# Side-chain swaps in a minibinder against a Streptomyces barrel-like domain

The target is an allene oxide cyclase barrel-like domain-containing protein from Streptomyces.

Target sequence: MKETPVTPTRVTPRPPATFTLTGTFELTDGVVGDDAGGCKGGDGYDDIFEGTAVTVYDAAGTVVATGYLGDSTREGGTCRFSVSVGGVPTGRGFYKVEVSHRGTVQLTEAQARAGLFGASLG

Starting minibinder sequence: MLKVIAYRQENGSVALAQMKDGIVFQTILAKDKKEALQYMKNFNKEIIKIEDEELKELYKKLQ

Here is the predicted structure of the unmutated complex.
């Protein structure tokens, strides 16, 4: 009976990892229903709906990931959208996230991983 | 205890970052100058930092 030699474990360079940035976006003015049980922006906010583009930039201003506003829930006068953007490269220091054309919100990788992206419009 | 930082975006608009325990939990994106002033009035004493000279002058007028 022969035993095969155990191959030593090797450490090789790995490609840069990615993470998923999560959080919420809230519209607090101009909220209307969206014929599917959710909500969206009305007059003045018609760019805000499920599927609105979400762009993630690194500190240099380079687009590093894109996504979309997800499921919406109406709470009082507020329409809350989930945000989940996959494929964000690690190691960029901080990130800037923009919903539609409404301006950026800066956060660290730790905040982004922890679901701490939060912005409101209205 | 709520603390707020007001600052100006690259596109000229005003943002107000809301903090608790040193952590920003939500950032308000003001649509225009009128809304920005209204938010600054509403937060008033909770604003602990203003990162724009024009906004500082406007804030002083609210005192």
């Amino acid at each position: 009976m022969k035993e095969t030699p155990v191959t030593p474990t090797r450490v090789t360079p790995r490609p840069p990892a990615t993470f998923t940035l999560t959080g919420t976006f809230e519209l607090t003015d101009g909220v209307v229903g969206d014929d599917a049980g959710g909500c969206k922006g009305g007059d003045g906010y018609d760019d805000i709906f499920e599927g609105t583009a979400v762009t993630v930039y690194d500190a240099a201003g380079t687009v590093v990931a894109t996504g979309y506003l997800g499921d919406s829930t109406r709470e009082g006068g507020t329409c809350r959208f989930s945000v989940s953007v996959g494929g964000v490269p690690t190691g960029r220091g901080f990130y800037k996230v923009e919903v539609s054309h409404r301006g950026t919100v800066q956060l660290t990788e730790a905040q982004a991983r922890a679901g701490l992206f939060g912005a409101s419009l209205g | 205890m709520l603390k707020v930082i007001a600052y100006r975006q690259e596109n000229g608009s005003v943002a107000l970052a809301q903090m608790k325990d040193g952590i920003v939990f939500q950032t308000i994106l003001a649509k225009d100058k009128k809304e920005a002033l209204q938010y600054m009035k509403n937060f008033n004493k909770e604003i602990i930092k203003i990162e724009d000279e024009e906004l500082k002058e406007l804030y002083k007028k609210l005192q």

Every gain, loss and tie described here is a computed estimate, as is every structure, and none has been measured.

## The binder's third strand

The first mutant carries T27L. In the starting design, the binder's T27 rests against the target's V105, while its backbone forms hydrogen bonds with the backbones of the target's G118 and S120. With T27L introduced, the predicted affinity falls steeply, and the starting design remains the incumbent, the best design so far. The mutant cannot be placed on the target with confidence, so the cause must be inferred. Threonine is compact and its β-branched side chain favors an extended strand, whereas the longer leucine may crowd the place where the backbones pair.

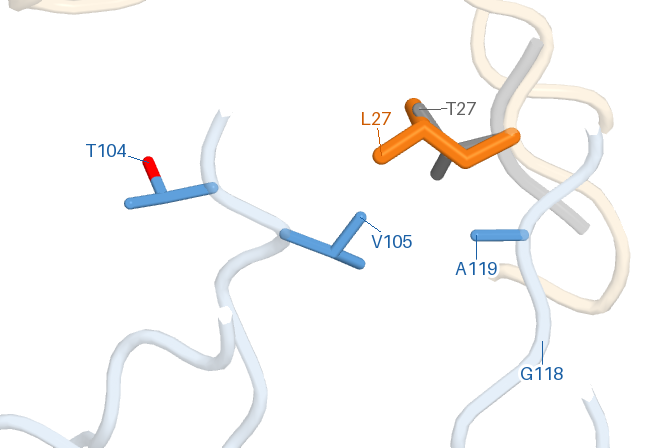
T27L laid onto the starting design's pose near the target's T104, V105, G118 and A119, with the old side chain in gray, the new one in orange and target residues in blue. Each close-up shows one of several predicted models, with close polar atoms joined by dashes; only those that persist from model to model count as bonds in the text.

The next mutant is Q26H/I47Y. The binder's Q26 lies over the target's G118 and A119 and hydrogen-bonds to the target's E26, while I47, in a binder loop, has no lasting contact. The change is predicted to help, and this mutant becomes the incumbent with both swaps.

Histidine gives up the bond to the target's E26 but covers its G118, A119 and S120, bonding to both the side chain and the backbone of that serine. The binder's V24 gains a backbone hydrogen bond to the target's Q111, and the binder's L29 shifts from the target's R102 onto G103 and V105. Since the new tyrosine makes no steady contact, histidine is the likelier contributor, although this mutant does not separate the two.

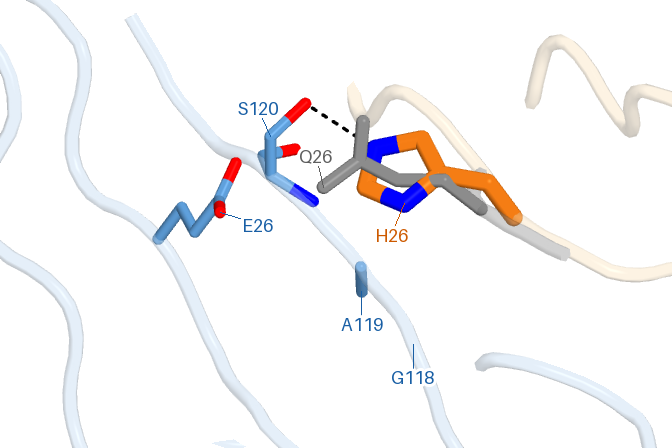
Q26H beside the target's E26, G118, A119 and S120.

Farther along the strand, L29Y replaces the leucine that now sits against the target's G103 and V105 and pairs through its backbone with the target's S120. Bearing this swap, the binder is expected to bind far less strongly, and the incumbent stands. No reliable bound arrangement emerges. A rigid ring with a polar hydroxyl may be a poor match for a site that accommodates leucine so close to the target's main chain.

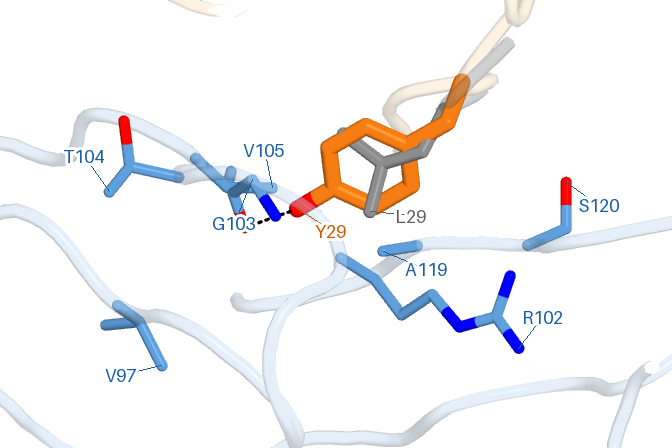
L29Y with the target's R102, G103, V105 and S120 among the surrounding residues.

## The helix and the loop after the first strand

E35Q removes a negative charge from the binder's first helix, where the glutamate only grazes the target's Y45 and G122. Carrying E35Q, the binder is predicted to bind about as well as the incumbent, and the swap is not retained. Glutamine does form a hydrogen bond to the backbone of the target's G122. In this setting, that bond may do little more than replace one to water.

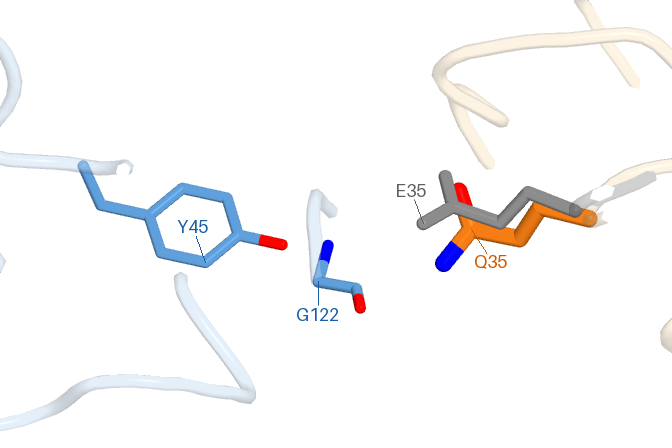
E35Q near the target's Y45 and G122.

N11H/E35D shortens the same glutamate and also alters the binder's loop residue N11, which brushes the target's H101, R102 and G103. Set against the incumbent, this mutant ranks about equally for predicted binding, and neither swap is kept. Neither new side chain holds a steady contact, although the binder's K31 gains a hydrogen bond to the target's Y45. The original contacts are slight, so there is probably little to lose.

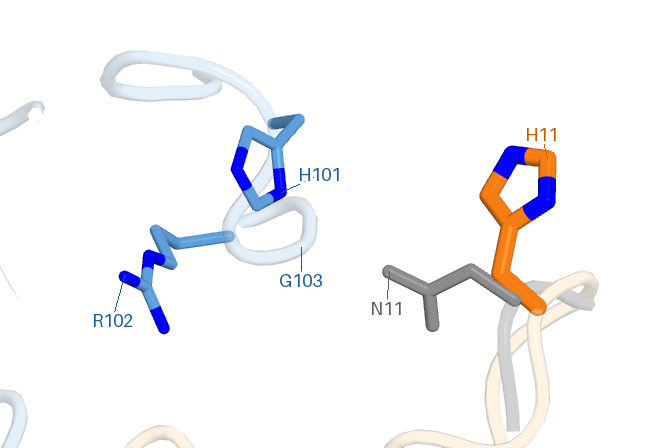
N11H near the target's H101, R102 and G103.

## Across the binder's sheet

R8K/H26Q pairs a conservative swap in the first strand, where R8 has no steady hold on the target, with a return to glutamine in the third. The histidine being replaced covers the target's G118, A119 and S120 and bonds to the serine. With both swaps introduced, the computed affinity falls, and the incumbent is unchanged.

Lysine likewise makes no lasting contact. Glutamine still lies on the target's G118 and A119 and bonds to the latter's backbone, but it does not engage S120. This loss is the likeliest explanation, though an effect of R8K cannot be excluded.

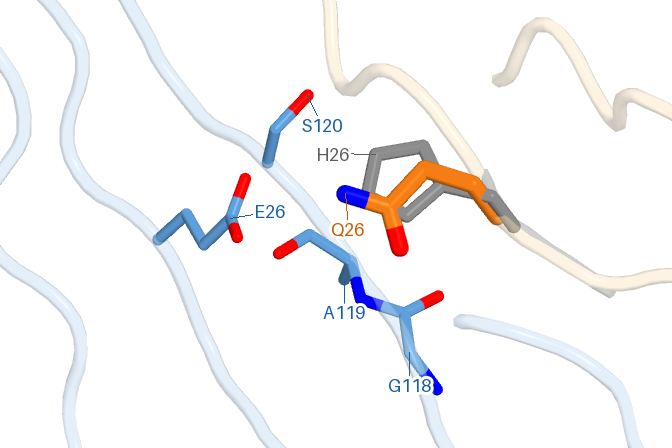
H26Q beside the target's E26, G118, A119 and S120.

A17E places an acidic side chain in the binder's second strand, where alanine has no persistent contact with the target. In the predictions the change seems to help, and it joins Q26H/I47Y in the incumbent. The glutamate only just reaches the target's Q106, so the contacts do not explain the gain. Longer-range electrostatics or an effect on the binder's own sheet is possible.

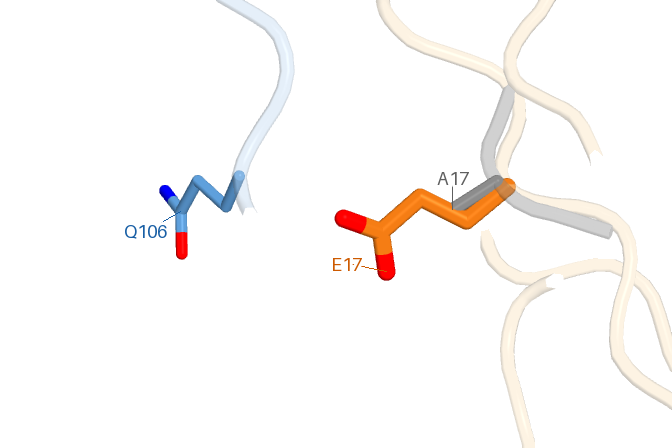
A17E near the target's Q106.

Also in the second strand, S13N enlarges a serine that lightly touches the target's R102 and G103. Bearing S13N, the binder is modelled as binding much less strongly, so serine stays. Asparagine bonds to the backbone of the target's R102, and the binder's Y7 gains a bond to the target's Q106. However, the binder's Q9 loses both its packing against the target's G103 and a hydrogen bond to T104. The larger residue appears to disturb a neighboring interaction worth more than those it creates.

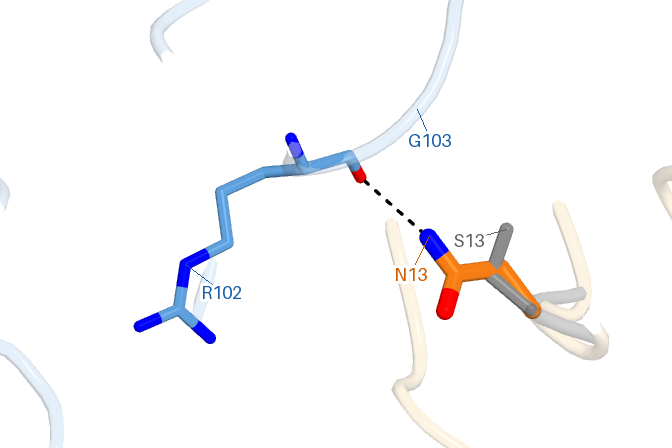
S13N beside the target's R102 and G103.

## Side chains around the paired strands

L29M exchanges one hydrophobic residue for another where the binder's leucine meets the target's G103 and V105. Carrying L29M, the binder is predicted to bind far worse than the incumbent, which keeps its place. Methionine preserves that packing and the backbone pairing with the target's S120, and it even reaches R102, so no lost contact accounts for the result. Taken with L29Y, it suggests that the site prefers leucine's particular branched shape. A flexible methionine may fill the space less snugly and cost more to immobilize.

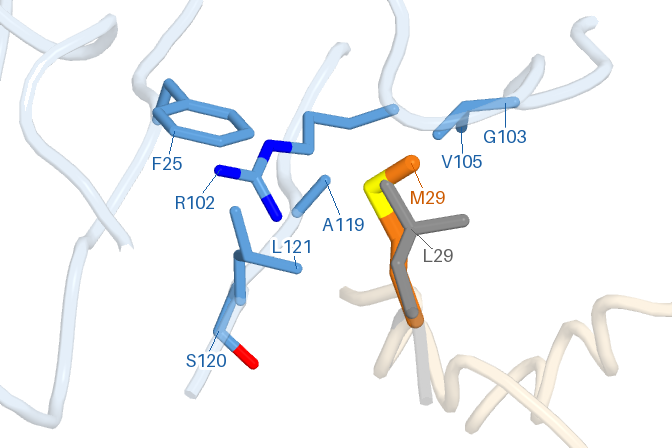
L29M among target residues including R102, G103, V105, S120 and L121.

I23L/L29T changes the same leucine along with the binder's I23, a third-strand residue in glancing contact with the target's Q111. Compared with the incumbent, the mutant ranks far lower for computed binding and is set aside. It has no dependable bound pose. Threonine is shorter and more polar than leucine and may cover the target's V105 poorly, but I23L could share in the loss.

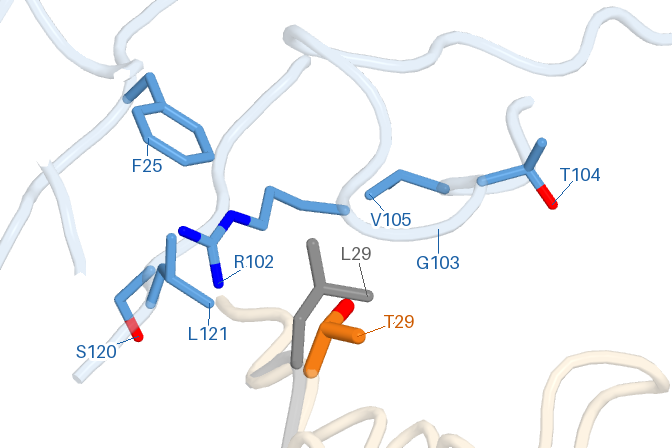
L29T laid onto the incumbent's pose, near target residues including G103, V105, S120 and L121.

H26S alone removes the binder's imidazole ring from the target's G118, A119 and S120, where it also bonds to the serine. With H26S introduced, the expected affinity drops sharply, and histidine is retained. The new serine merely skims the target's G118 and A119, and the backbone bond from the binder's V24 to the target's Q111 disappears. This mutant isolates position 26, and together with the glutamine results it suggests that polarity is insufficient. Histidine seems to supply both a broad packing surface and a well-placed bonding group.

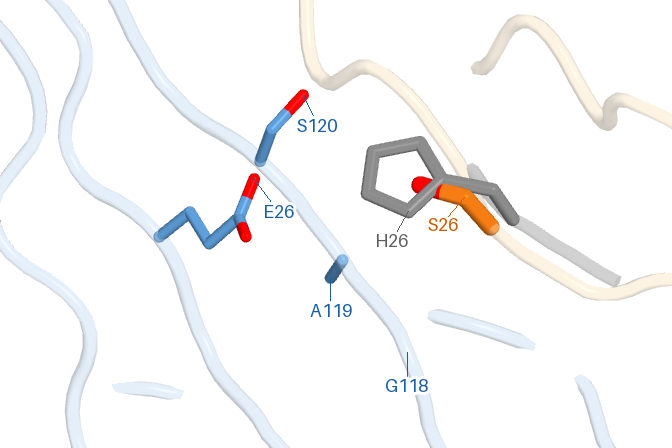
H26S beside the target's E26, G118, A119 and S120.

Q9E/L29F alters two binder residues that lie against the target's G103. The first-strand glutamine also bonds to the backbone and side chain of the target's T104, while the leucine also contacts the target's V105. The change is predicted to hurt badly, and neither swap is carried forward. The mutant's position on the target is too uncertain for contacts to be assigned. Phenylalanine may fit as poorly as tyrosine, while glutamate adds a charge and lacks the amide's hydrogen-bond donor. Either or both could be responsible.

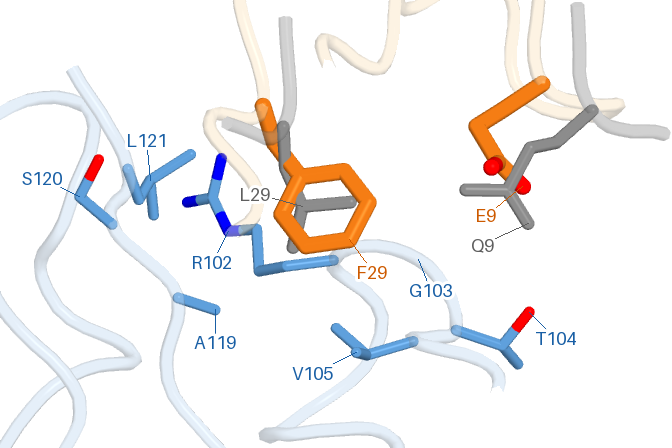
Q9E/L29F with target residues including G103, T104, V105 and S120.

## The helix and the target's C-terminus

Y39Q replaces a tyrosine in the binder's first helix that hydrogen-bonds to the backbone of the target's G122. Bearing Y39Q, the binder is predicted to bind more strongly, and the incumbent becomes A17E/Q26H/Y39Q/I47Y. Glutamine keeps the bond, and the backbone of the binder's L29 now pairs with the target's G122 as well. A slimmer, more flexible side chain plausibly lets the end of the target chain settle against the binder's strand.

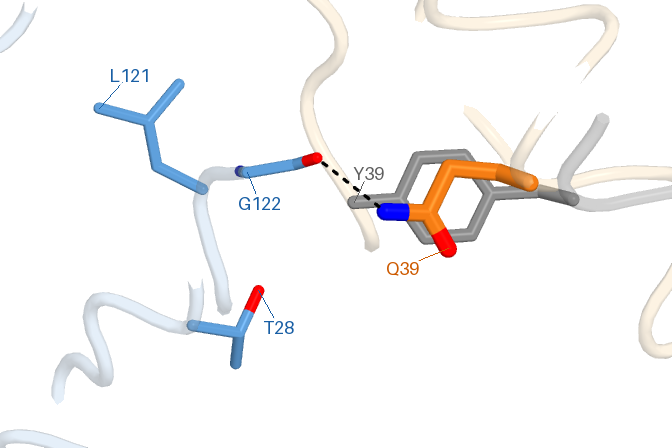
Y39Q near the target's T28, L121 and G122.

E35Q is then made in this new background, where the binder's glutamate lies close to the target's similarly charged D29. Carrying E35Q, the binder is computed to bind better than the incumbent and takes its place. Glutamine hydrogen-bonds to the target's D29 and Y45 and rests on G122, while the binder's L29 gains packing against the target's L121.

The neutral amide probably turns a repulsion into a favorable polar contact. The same swap makes no clear difference before A17E and Y39Q are present, so its value depends on the background. Y39Q, in the same helix, is the more plausible influence.

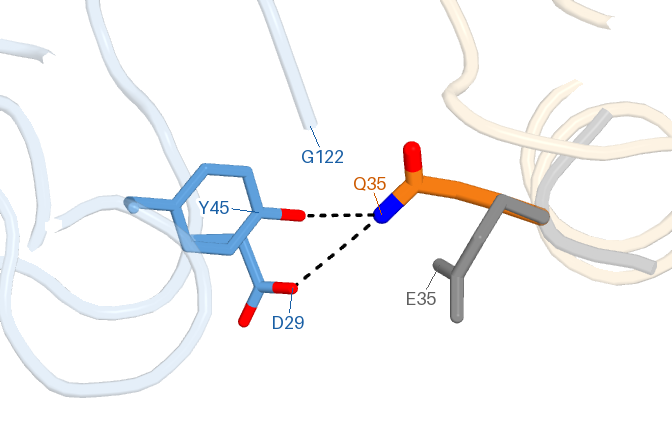
E35Q beside the target's D29, Y45 and G122.

## The target's loop from H101 to T104

Q9N shortens by one methylene the binder's glutamine that lies on the target's G103 and bonds to T104. Benchmarked against the incumbent, the mutant ranks lower for predicted binding, and glutamine stays. Asparagine makes only faint contact with those target residues, and the binder's L29 also loses its packing on the target's G103. The amide apparently needs the full reach of glutamine.

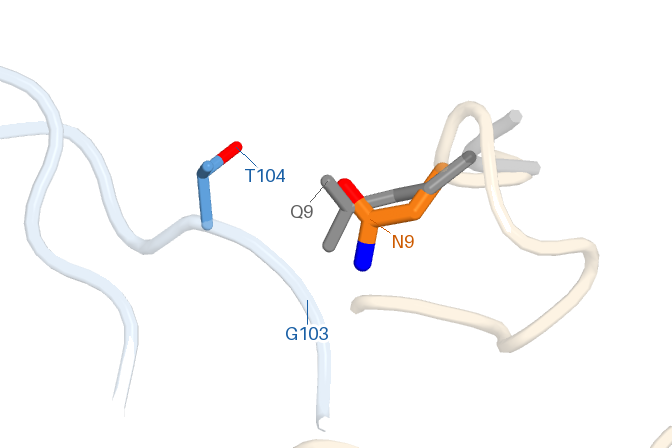
Q9N beside the target's G103 and T104.

S13D introduces a carboxylate where the binder's serine grazes the target's R102 and G103. With S13D introduced, the modelled affinity falls, and the incumbent holds. Aspartate forms no steady contact, despite the nearby arginine. The binder's N11 loses a hydrogen bond to the backbone of the target's H101, and the binder's L29 trades the target's G103 for R102. As with asparagine, a larger residue at position 13 seems to unsettle its neighbors along this loop.

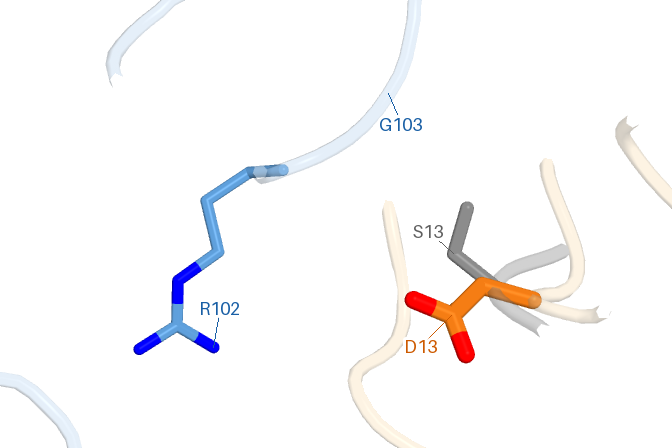
S13D near the target's R102 and G103.

## What the target favors in a binder

The best design overall is A17E/Q26H/E35Q/Y39Q/I47Y. It is predicted to bind far better than the starting design, and its interface is modelled with confidence.

Final sequence: MLKVIAYRQENGSVALEQMKDGIVFHTILAKDKKQALQQMKNFNKEYIKIEDEELKELYKKLQ

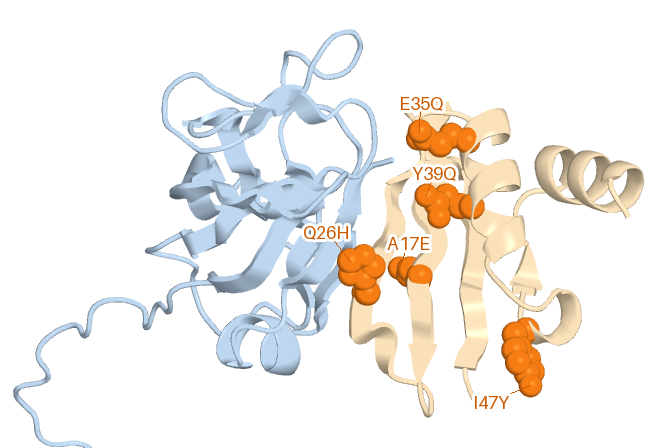
The whole final complex, with the target in pale blue, the binder in pale orange and the side chains that differ from the start as orange spheres.

The predictions favor a binder whose third strand pairs with the backbone of the target's G118, S120 and G122, supported by a backbone bond from the binder's V24 to the target's Q111. On that strand they prefer histidine at position 26, to cover the target's G118 through S120 and bond to the serine. They also prefer a compact threonine at 27, against the target's V105, and leucine at 29, against its G103, V105 and L121.

Around this core, the predictions favor neutral amides. Glutamine at binder position 9 reaches the target's T104, and asparagine at 11 meets the backbone of its H101. In the helix, glutamines at 35 and 39 together engage the target's D29, Y45 and G122. A small serine is preferred at binder position 13, and glutamate at 17 is favored for reasons the contacts leave unclear.

The same predictions argue against shortening the binder's side chains at 9 or 26, placing leucine at 27, or enlarging 13 to asparagine or aspartate. They also disfavor replacing the leucine at 29, even with methionine, and leaving a negative charge close to the target's D29. An added hydrogen bond appears worthwhile only when the surrounding contacts stay in place.